# Improving a nanobody against a DUF1330 domain-containing protein

The target was a DUF1330 domain-containing protein from a Burkholderiaceae bacterium, a member of a family named for its unknown function. Both the structures and the binding effects described here are computed: a model built each interface, and scoring it gave the prediction. Nothing was measured.

Target sequence: MPAYLVGTIRITDDSRWQQYVKRVGATFTAQGGKVLFRAVSAAQLNGQAHGDRIVVAEFADLQALKRWHDSAEYQELIALREAGADVVLTAYET

The binder was a nanobody. Its residues are numbered sequentially along the chain shown, not by an antibody scheme.

Starting nanobody: DVQLQESGGGLVQAGGSLRLSCAASGSISSMKFVGWWRQAPGKEREFVARILKGKSDYLADSVKGRFTISIDSAENTLALQMNRLKPEDTAVYYCFAYRSSEYWGQGTQVTVSS

The two are predicted to dock like this:
Amino acid sequence: MPAYLVGTIRITDDSRWQQYVKRVGATFTAQGGKVLFRAVSAAQLNGQAHGDRIVVAEFADLQALKRWHDSAEYQELIALREAGADVVLTAYET
Amino acid sequence: DVQLQESGGGLVQAGGSLRLSCAASGSISSMKFVGWWRQAPGKEREFVARILKGKSDYLADSVKGRFTISIDSAENTLALQMNRLKPEDTAVYYCFAYRSSEYWGQGTQVTVSS
Repeated sequence: MPAYLVGTIRITDDSRWQQYVKRVGATFTAQGGKVLFRAVSAAQLNGQAHGDRIVVAEFADLQALKRWHDSAEYQELIALREAGADVVLTAYET
Repeated sequence: DVQLQESGGGLVQAGGSLRLSCAASGSISSMKFVGWWRQAPGKEREFVARILKGKSDYLADSVKGRFTISIDSAENTLALQMNRLKPEDTAVYYCFAYRSSEYWGQGTQVTVSS
């Protein structure tokens, strides 16, 4: 059953964030992940969102998602991710 | 501008222990991200462990429960304590740090004999 990575993002350094975004795509592809969409908050309908941007990626299963997260290529990018934004990543199963 | 130098590698029998150290030319405790990667001959580089400052440590599944990563502020070093070593842990181990850009050490060889 597919697993989904949901990231919520508050950009703190746009230049560093764009560098991260340019490099992260290859890490998804290497582990069979696919970005379904990225979006920007349009309205807060209830509660308080963590950030104003979201990314959703799909993996074949939770094991593939965890393999992506633990990969050498992705872990190397975490420093750049943190330099560019405050990010929450959550894995979901269906 | 950061220079990193690993030490503490060597030959050890399976089941043994080693402690790797990574010395930095700047303050290692001030860096937001530090860690260890390894590469065995003919294989791709593999993530081992990292510290994200202000958050928790994270270790690869293959080394959880056997390895510990830490910062020694007094010695200004990043350490990797490796226990219950296995032959598959044989690799060159690289220190990594980020401060505005990525910095890598030269590597230290760890060889685990069966």

The starting design sat mainly on the target's helical surface between K66 and A83. This surface mixes small greasy residues (A72, I78, A79) with charged and polar ones (D70, Q75, E76, R81, E82).

In CDR1, F33 lay against I78 and A79. In CDR2, R50 hydrogen-bonded to Q75, L52 rested on E82, K55 formed a salt bridge with E82, and Y58 covered H69, D70 and Q75 while hydrogen-bonding to H69 and D70. In CDR3, F96 lay on E76, and Y98 covered A79 and A83 and hydrogen-bonded to R16. E102 paired with R23, though it also sat near the like-charged E76. The framework helped too: W37 and F47 covered A72 and Q75, and W37 also reached E76. Two other framework acids faced target acids, E44 near E73 and D61 near D70.

## 1. K55R

The first mutation swapped one positively charged CDR2 residue for another. K55 had formed a salt bridge with the target's E82. The mutant was about as likely to bind as its parent, by the model, so the starting design remained the best design so far. R55 made only a glancing contact with E82. Keeping the positive charge probably explains why so little changed.

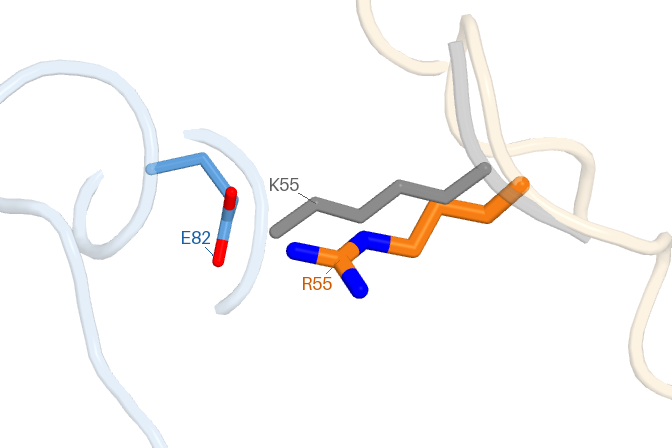
Close-up of K55R near target residue E82, with the old side chain in gray, the new one in orange and the target's residues in blue. Dashes in these pictures mark polar contacts in a single prediction; only those that persist from model to model count as bonds in the text.

## 2. L52Y

This mutation replaced a greasy CDR2 side chain, L52, which had rested on E82, with a larger aromatic one carrying a hydroxyl. The mutant was expected to be a weaker binder than the starting design, which was kept. Y52 did gain contacts, touching I78 and E82 and hydrogen-bonding to R81. However, the salt bridge between K55 and E82 disappeared, as did W37's hydrogen bond to the backbone of A72. Those losses may have outweighed the new contacts.

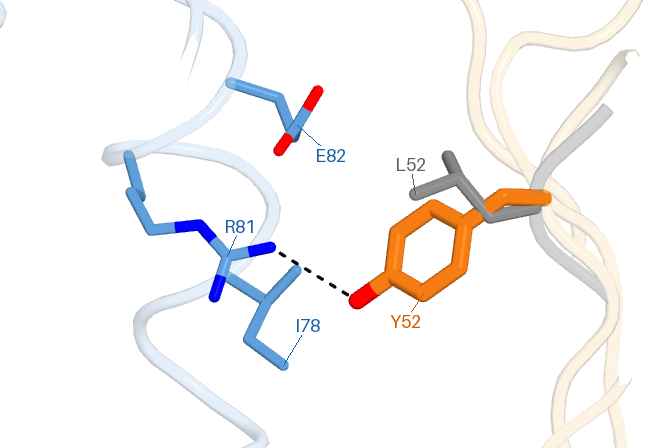
Close-up of L52Y with the old binder laid onto the new pose, showing target residues I78, R81 and E82.

## 3. F96R

In CDR3, F96 had lain against the target's E76. The mutation put a long, positively charged side chain there, facing an acid. It was predicted to be harmful, and the starting design stayed in place. R96 still lay on E76, but no salt bridge was formed. Elsewhere, the binder's R50 lost its hydrogen bond to Q75 and came near the target's R81, a pairing of like charges. That repulsion is one plausible reason for the decline.

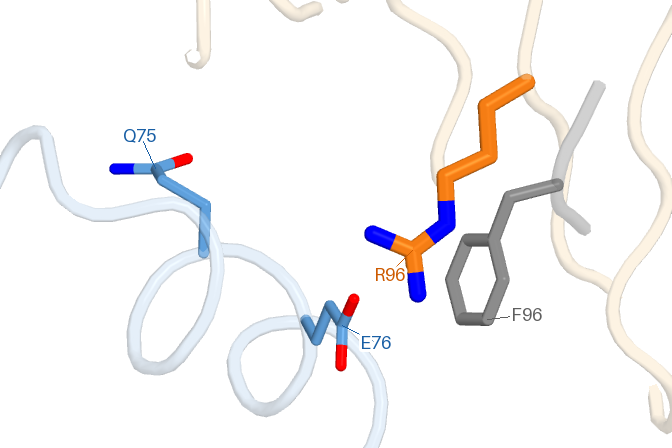
Close-up of F96R, showing target residues Q75 and E76.

## 4. Y98F

Y98, also in CDR3, had covered A79 and A83 and hydrogen-bonded to R16. The mutation removed only its hydroxyl and kept the aromatic ring. It was predicted to be harmless, neither helping nor hurting noticeably, and the starting design was retained. F98 lay on A79 and L80, without the hydrogen bond to R16. In this setting, the greasy ring seems to have mattered more than the polar group.

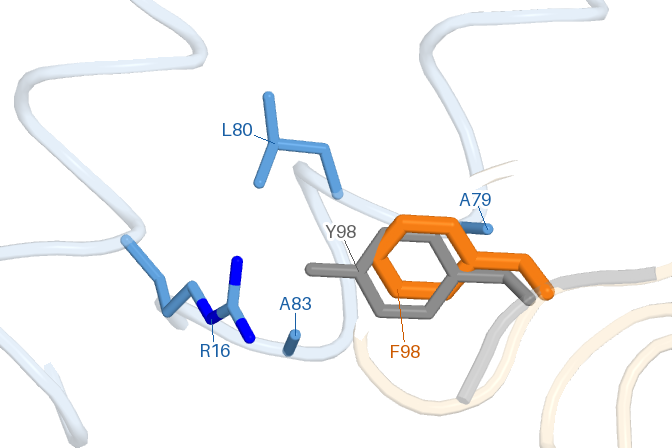
Close-up of Y98F, showing target residues R16, A79, L80 and A83.

## 5. L52F/Y98L

Two mutations came together here. L52, which had rested on E82, became an aromatic phenylalanine. Y98, which had covered A79 and A83 and hydrogen-bonded to R16, became a leucine with no ring. The double mutant was predicted to diminish binding severely, and the starting design was kept. The model could not settle on a trustworthy placement, so there were no new contacts to interpret. Losing the ring at 98 is a possible cause, but the two mutations cannot be separated.

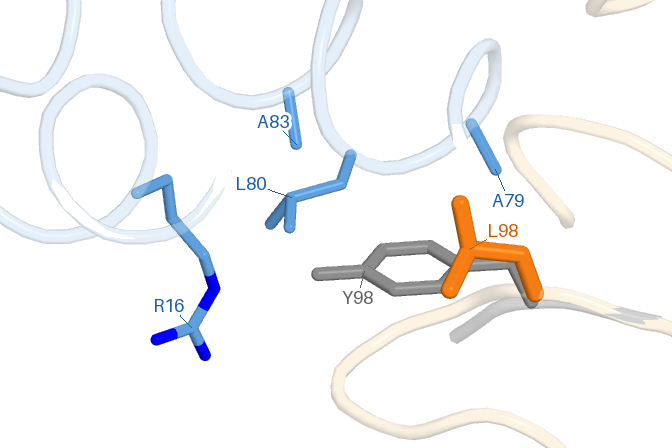
Close-up of Y98L laid onto the earlier design's pose, showing target residues R16, A79, L80 and A83.

## 6. K55R/S56G

This mutant joined K55R to a change at the neighbouring CDR2 position. K55 had paired with E82, while S56 had no steady contact with the target. Together, the mutations were predicted to boost binding, and the double mutant became the best design so far. R55 now formed salt bridges with both E82 and D86, and G56 still touched nothing. Two acids within reach of one positive charge would favor the pair. K55R alone had made little difference, so the gain may depend on S56G or on the combination, but S56G was not tested alone.

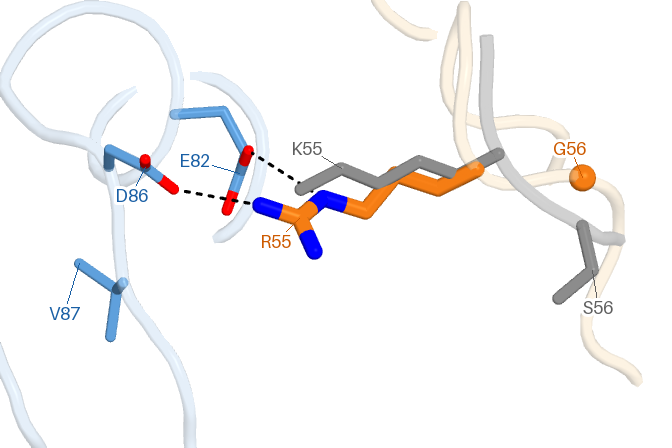
Close-up of K55R/S56G, showing target residues E82, D86 and V87.

## 7. Y98F

The hydroxyl at position 98 was removed again, now beside R55 and G56. Y98 still covered A79 and A83 and hydrogen-bonded to R16. By the model, the mutant was neither more nor less likely to bind to any clear degree, so the K55R/S56G design was carried forward. As before, F98 lay on A79 and L80 and gave up R16. The retained aromatic ring again seems enough to explain the small effect.

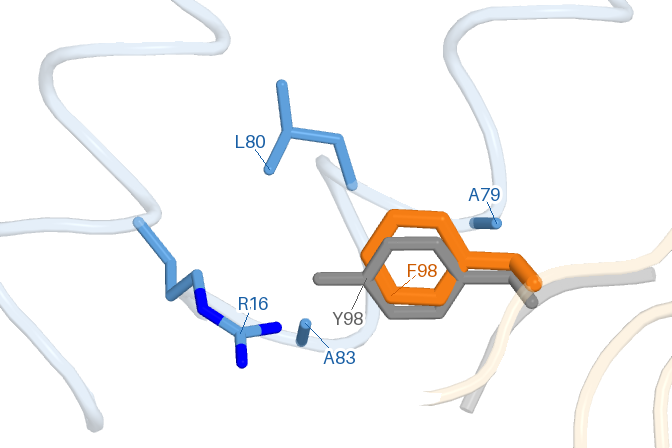
Close-up of Y98F in the K55R/S56G design, showing target residues R16, A79, L80 and A83.

## 8. L52Y

Tyrosine was tried again at position 52, where L52 rested on E82, this time with R55 and G56 nearby. The mutant was expected to be a stronger binder, and it replaced its parent as the best design so far. Y52 lay on I78 and hydrogen-bonded to R81, while F33 extended onto E82 and R50 onto I78. R55 gave up D86 but kept its salt bridge with E82. In trial 2 the lysine at 55 had lost that salt bridge, which may be why the same mutation fared differently.

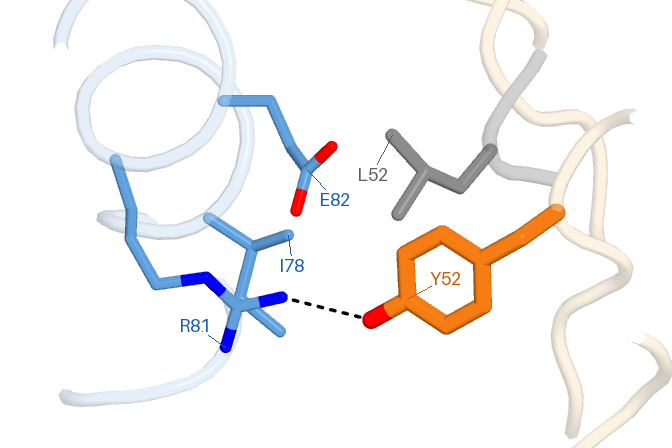
Close-up of L52Y in the K55R/S56G design, showing target residues I78, R81 and E82.

## 9. V34P/R99D

These two mutations fell in different loops: V34 in CDR1 became a rigid proline, and R99 in CDR3 switched from positive to negative charge. Neither residue had steadily touched the target. The pair was predicted to be harmful, and the design with Y52, R55 and G56 was kept. Neither new side chain made a steady contact, and E102 lost its contact with A79. That one loss is a thin explanation, and the two mutations cannot be told apart.

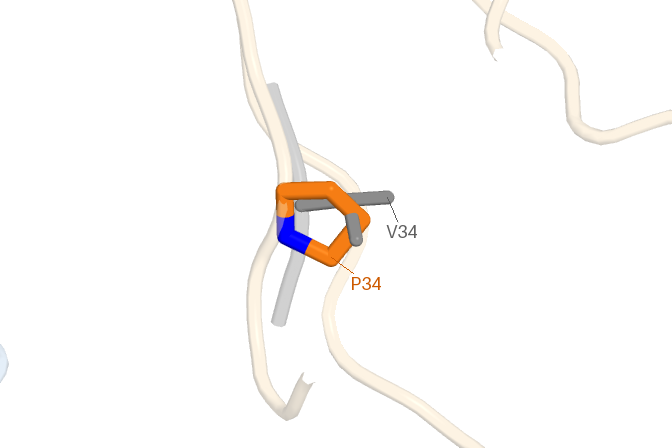
Close-up of V34P, with no target residue close enough to be drawn.

## 10. R50Y

R50 in CDR2 had hydrogen-bonded to Q75 and lain along I78. The mutation exchanged its long, charged side chain for an aromatic ring with a hydroxyl. The mutant was far less likely to bind, by the model, and the best design so far was unchanged. No reliable placement emerged, so Y50's contacts cannot be read. Tyrosine offers polarity but no positive charge, which may be part of what was missing.

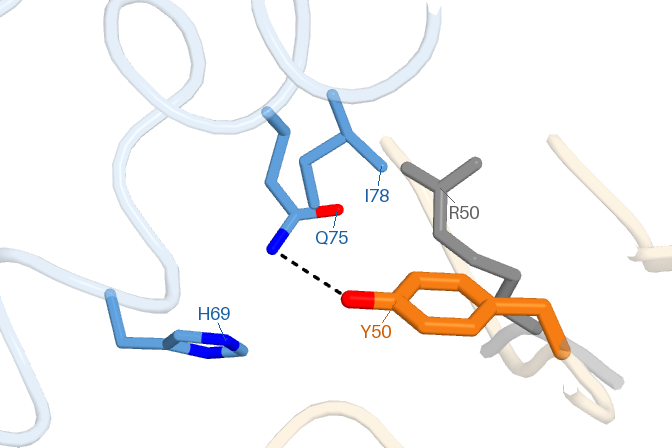
Close-up of R50Y, showing target residues H69, Q75 and I78.

## 11. Y98M

By this stage Y98 lay on A79 but no longer hydrogen-bonded to R16. The mutation replaced its ring with a flexible, greasy methionine. A much weaker binder was expected, and the parent was retained. The model again gave no dependable pose. Methionine is greasy but not aromatic, so the result hints that a ring is preferred here.

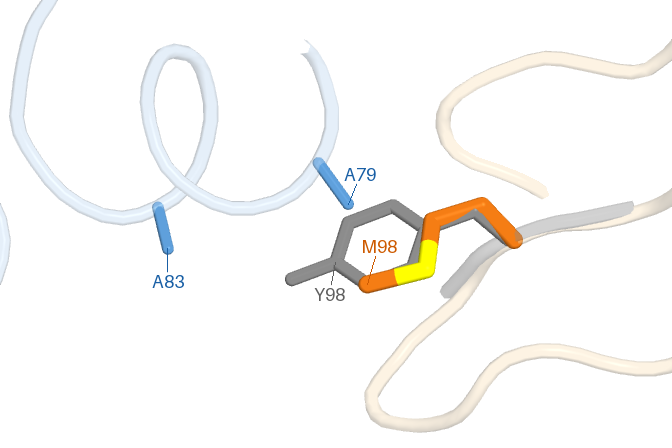
Close-up of Y98M laid onto the earlier design's pose, showing target residues A79 and A83.

## 12. R50F

Position 50 was changed again, this time to a purely greasy ring. R50 had hydrogen-bonded to Q75 and lain on I78. The mutation was predicted to be strongly harmful, leaving the best design so far as it was. No confident arrangement was found for F50. Phenylalanine has neither a positive charge nor a side-chain hydrogen-bonding group, so it could not replace arginine's polar contact.

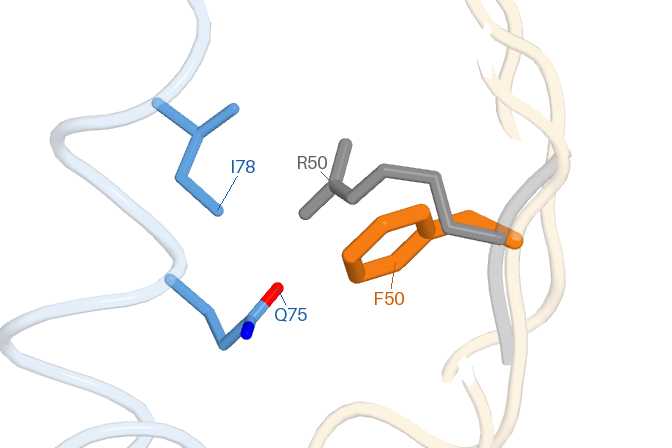
Close-up of R50F laid onto the earlier design's pose, showing target residues Q75 and I78.

## 13. Y98F

The loss of the hydroxyl at 98 was now tested with Y52 in place. Y98 lay on A79, with no hydrogen bond to R16 left to lose. This time the mutation was predicted to diminish binding, and the parent was kept. F98 still lay on A79, so the listed contacts do not explain the decline. They show only that the same mutation was judged differently in a different background.

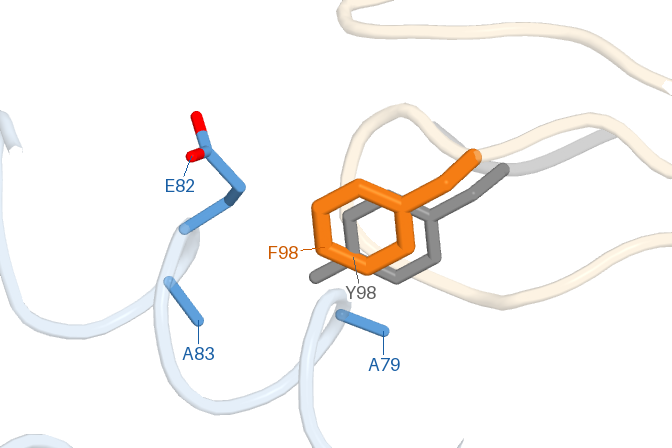
Close-up of Y98F in the design carrying Y52, showing target residues A79, E82 and A83.

## 14. V34A

V34 in CDR1 had no steady contact with the target, and the mutation simply trimmed it to a smaller greasy residue. The mutant was more likely to bind, by the model, and became the best design so far. A34 did not touch the target either. Elsewhere, R50 added a hydrogen bond to the backbone of Q75, while Y52 left I78. Any benefit was therefore probably indirect, perhaps because the smaller side chain let its neighbours adjust.

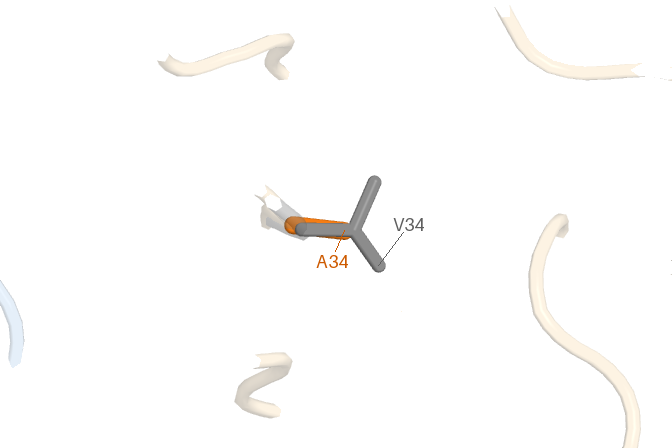
Close-up of V34A, with no target residue close enough to be drawn.

## 15. R50S

R50 now hydrogen-bonded to both the side chain and the backbone of Q75, and lay on I78. The mutation cut it down to a small polar residue. Binding was predicted to weaken, and the V34A design stayed in the lead. S50 made no steady contact. Y52 moved back onto I78 but lost its hydrogen bond to R81, and W37 lost E76. Serine is polar, but probably too short to stand in for arginine.

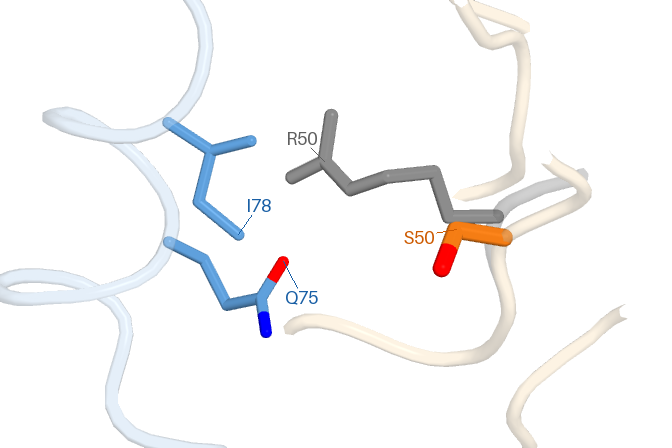
Close-up of R50S, showing target residues Q75 and I78.

## 16. F33P

F33 in CDR1 had lain across I78, A79 and E82. The mutation replaced its broad aromatic ring with a small, rigid proline. The mutant was expected to be a far weaker binder, and the best design so far did not change. No trustworthy pose was obtained. Losing a large greasy surface opposite I78 and A79 is the simplest likely reason.

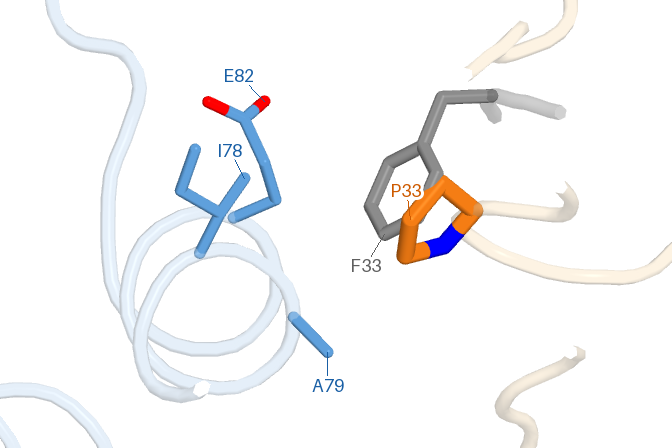
Close-up of F33P, showing target residues I78, A79 and E82.

## 17. R50W

Here R50, with its hydrogen bonds to Q75 and its contact with I78, gave way to the largest aromatic side chain. The mutation was predicted to be severely harmful, so the V34A design was kept. W50 did hydrogen-bond to Q75, and F47 reached D70, but Y52 lost R81. One hydrogen bond to Q75 was evidently not enough in the model, and the missing positive charge may have contributed.

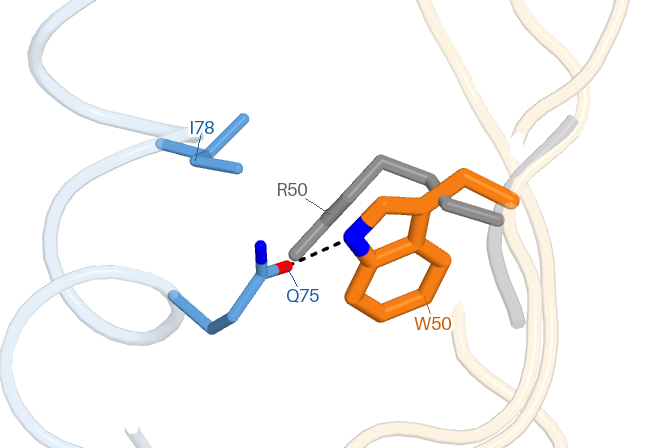
Close-up of R50W, showing target residues Q75 and I78.

## The final design

The best design overall was the V34A mutant from trial 14, which carried V34A/L52Y/K55R/S56G relative to the start. It was predicted to be a far stronger binder than the starting design.

Final nanobody: DVQLQESGGGLVQAGGSLRLSCAASGSISSMKFAGWWRQAPGKEREFVARIYKGRGDYLADSVKGRFTISIDSAENTLALQMNRLKPEDTAVYYCFAYRSSEYWGQGTQVTVSS

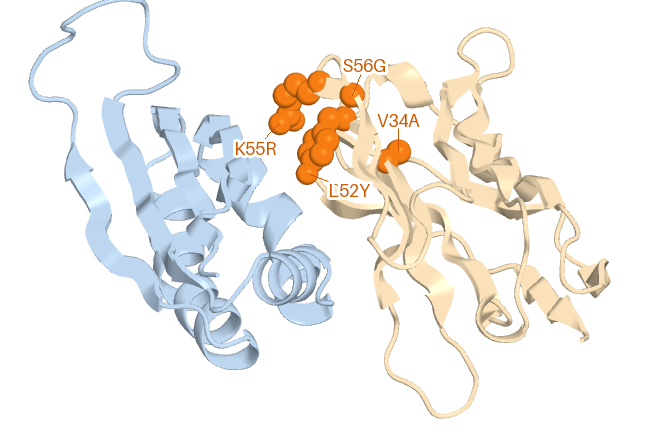
The whole final complex, with the target in pale blue, the binder in pale orange, and the side chains that differ from the start as orange spheres.

## What this target wants from a binder

The predictions favor a binder that matches the mixed character of this helical surface. F33 should stay broad and aromatic over I78, A79 and E82; proline there was strongly disfavored. Position 50 calls for arginine, which reaches both Q75 and I78. Serine was predicted to be worse, and tyrosine, phenylalanine and tryptophan far worse, so neither polarity nor bulk alone was enough.

The rest of CDR2 worked as a group. Tyrosine at 52 could hydrogen-bond to R81, but it was favored only once R55 and G56 were present. A positive charge at 55 suits E82, though the credit for K55R/S56G remains shared.

At 98, an aromatic ring over A79 is the safer choice. Phenylalanine was tolerated in two backgrounds but not in the one with Y52, while methionine was strongly disfavored. At 96, phenylalanine was preferred to arginine in the single test made. V34A shows that a residue away from the target can still matter, though the contacts do not show how.

Some contacts in the final model were never tested by mutation: W37 and F47 on the patch around Q75, R45 with E76, Y58 with H69 and D70, and D61 with K66. They are reasonable to preserve, but their importance is only inferred.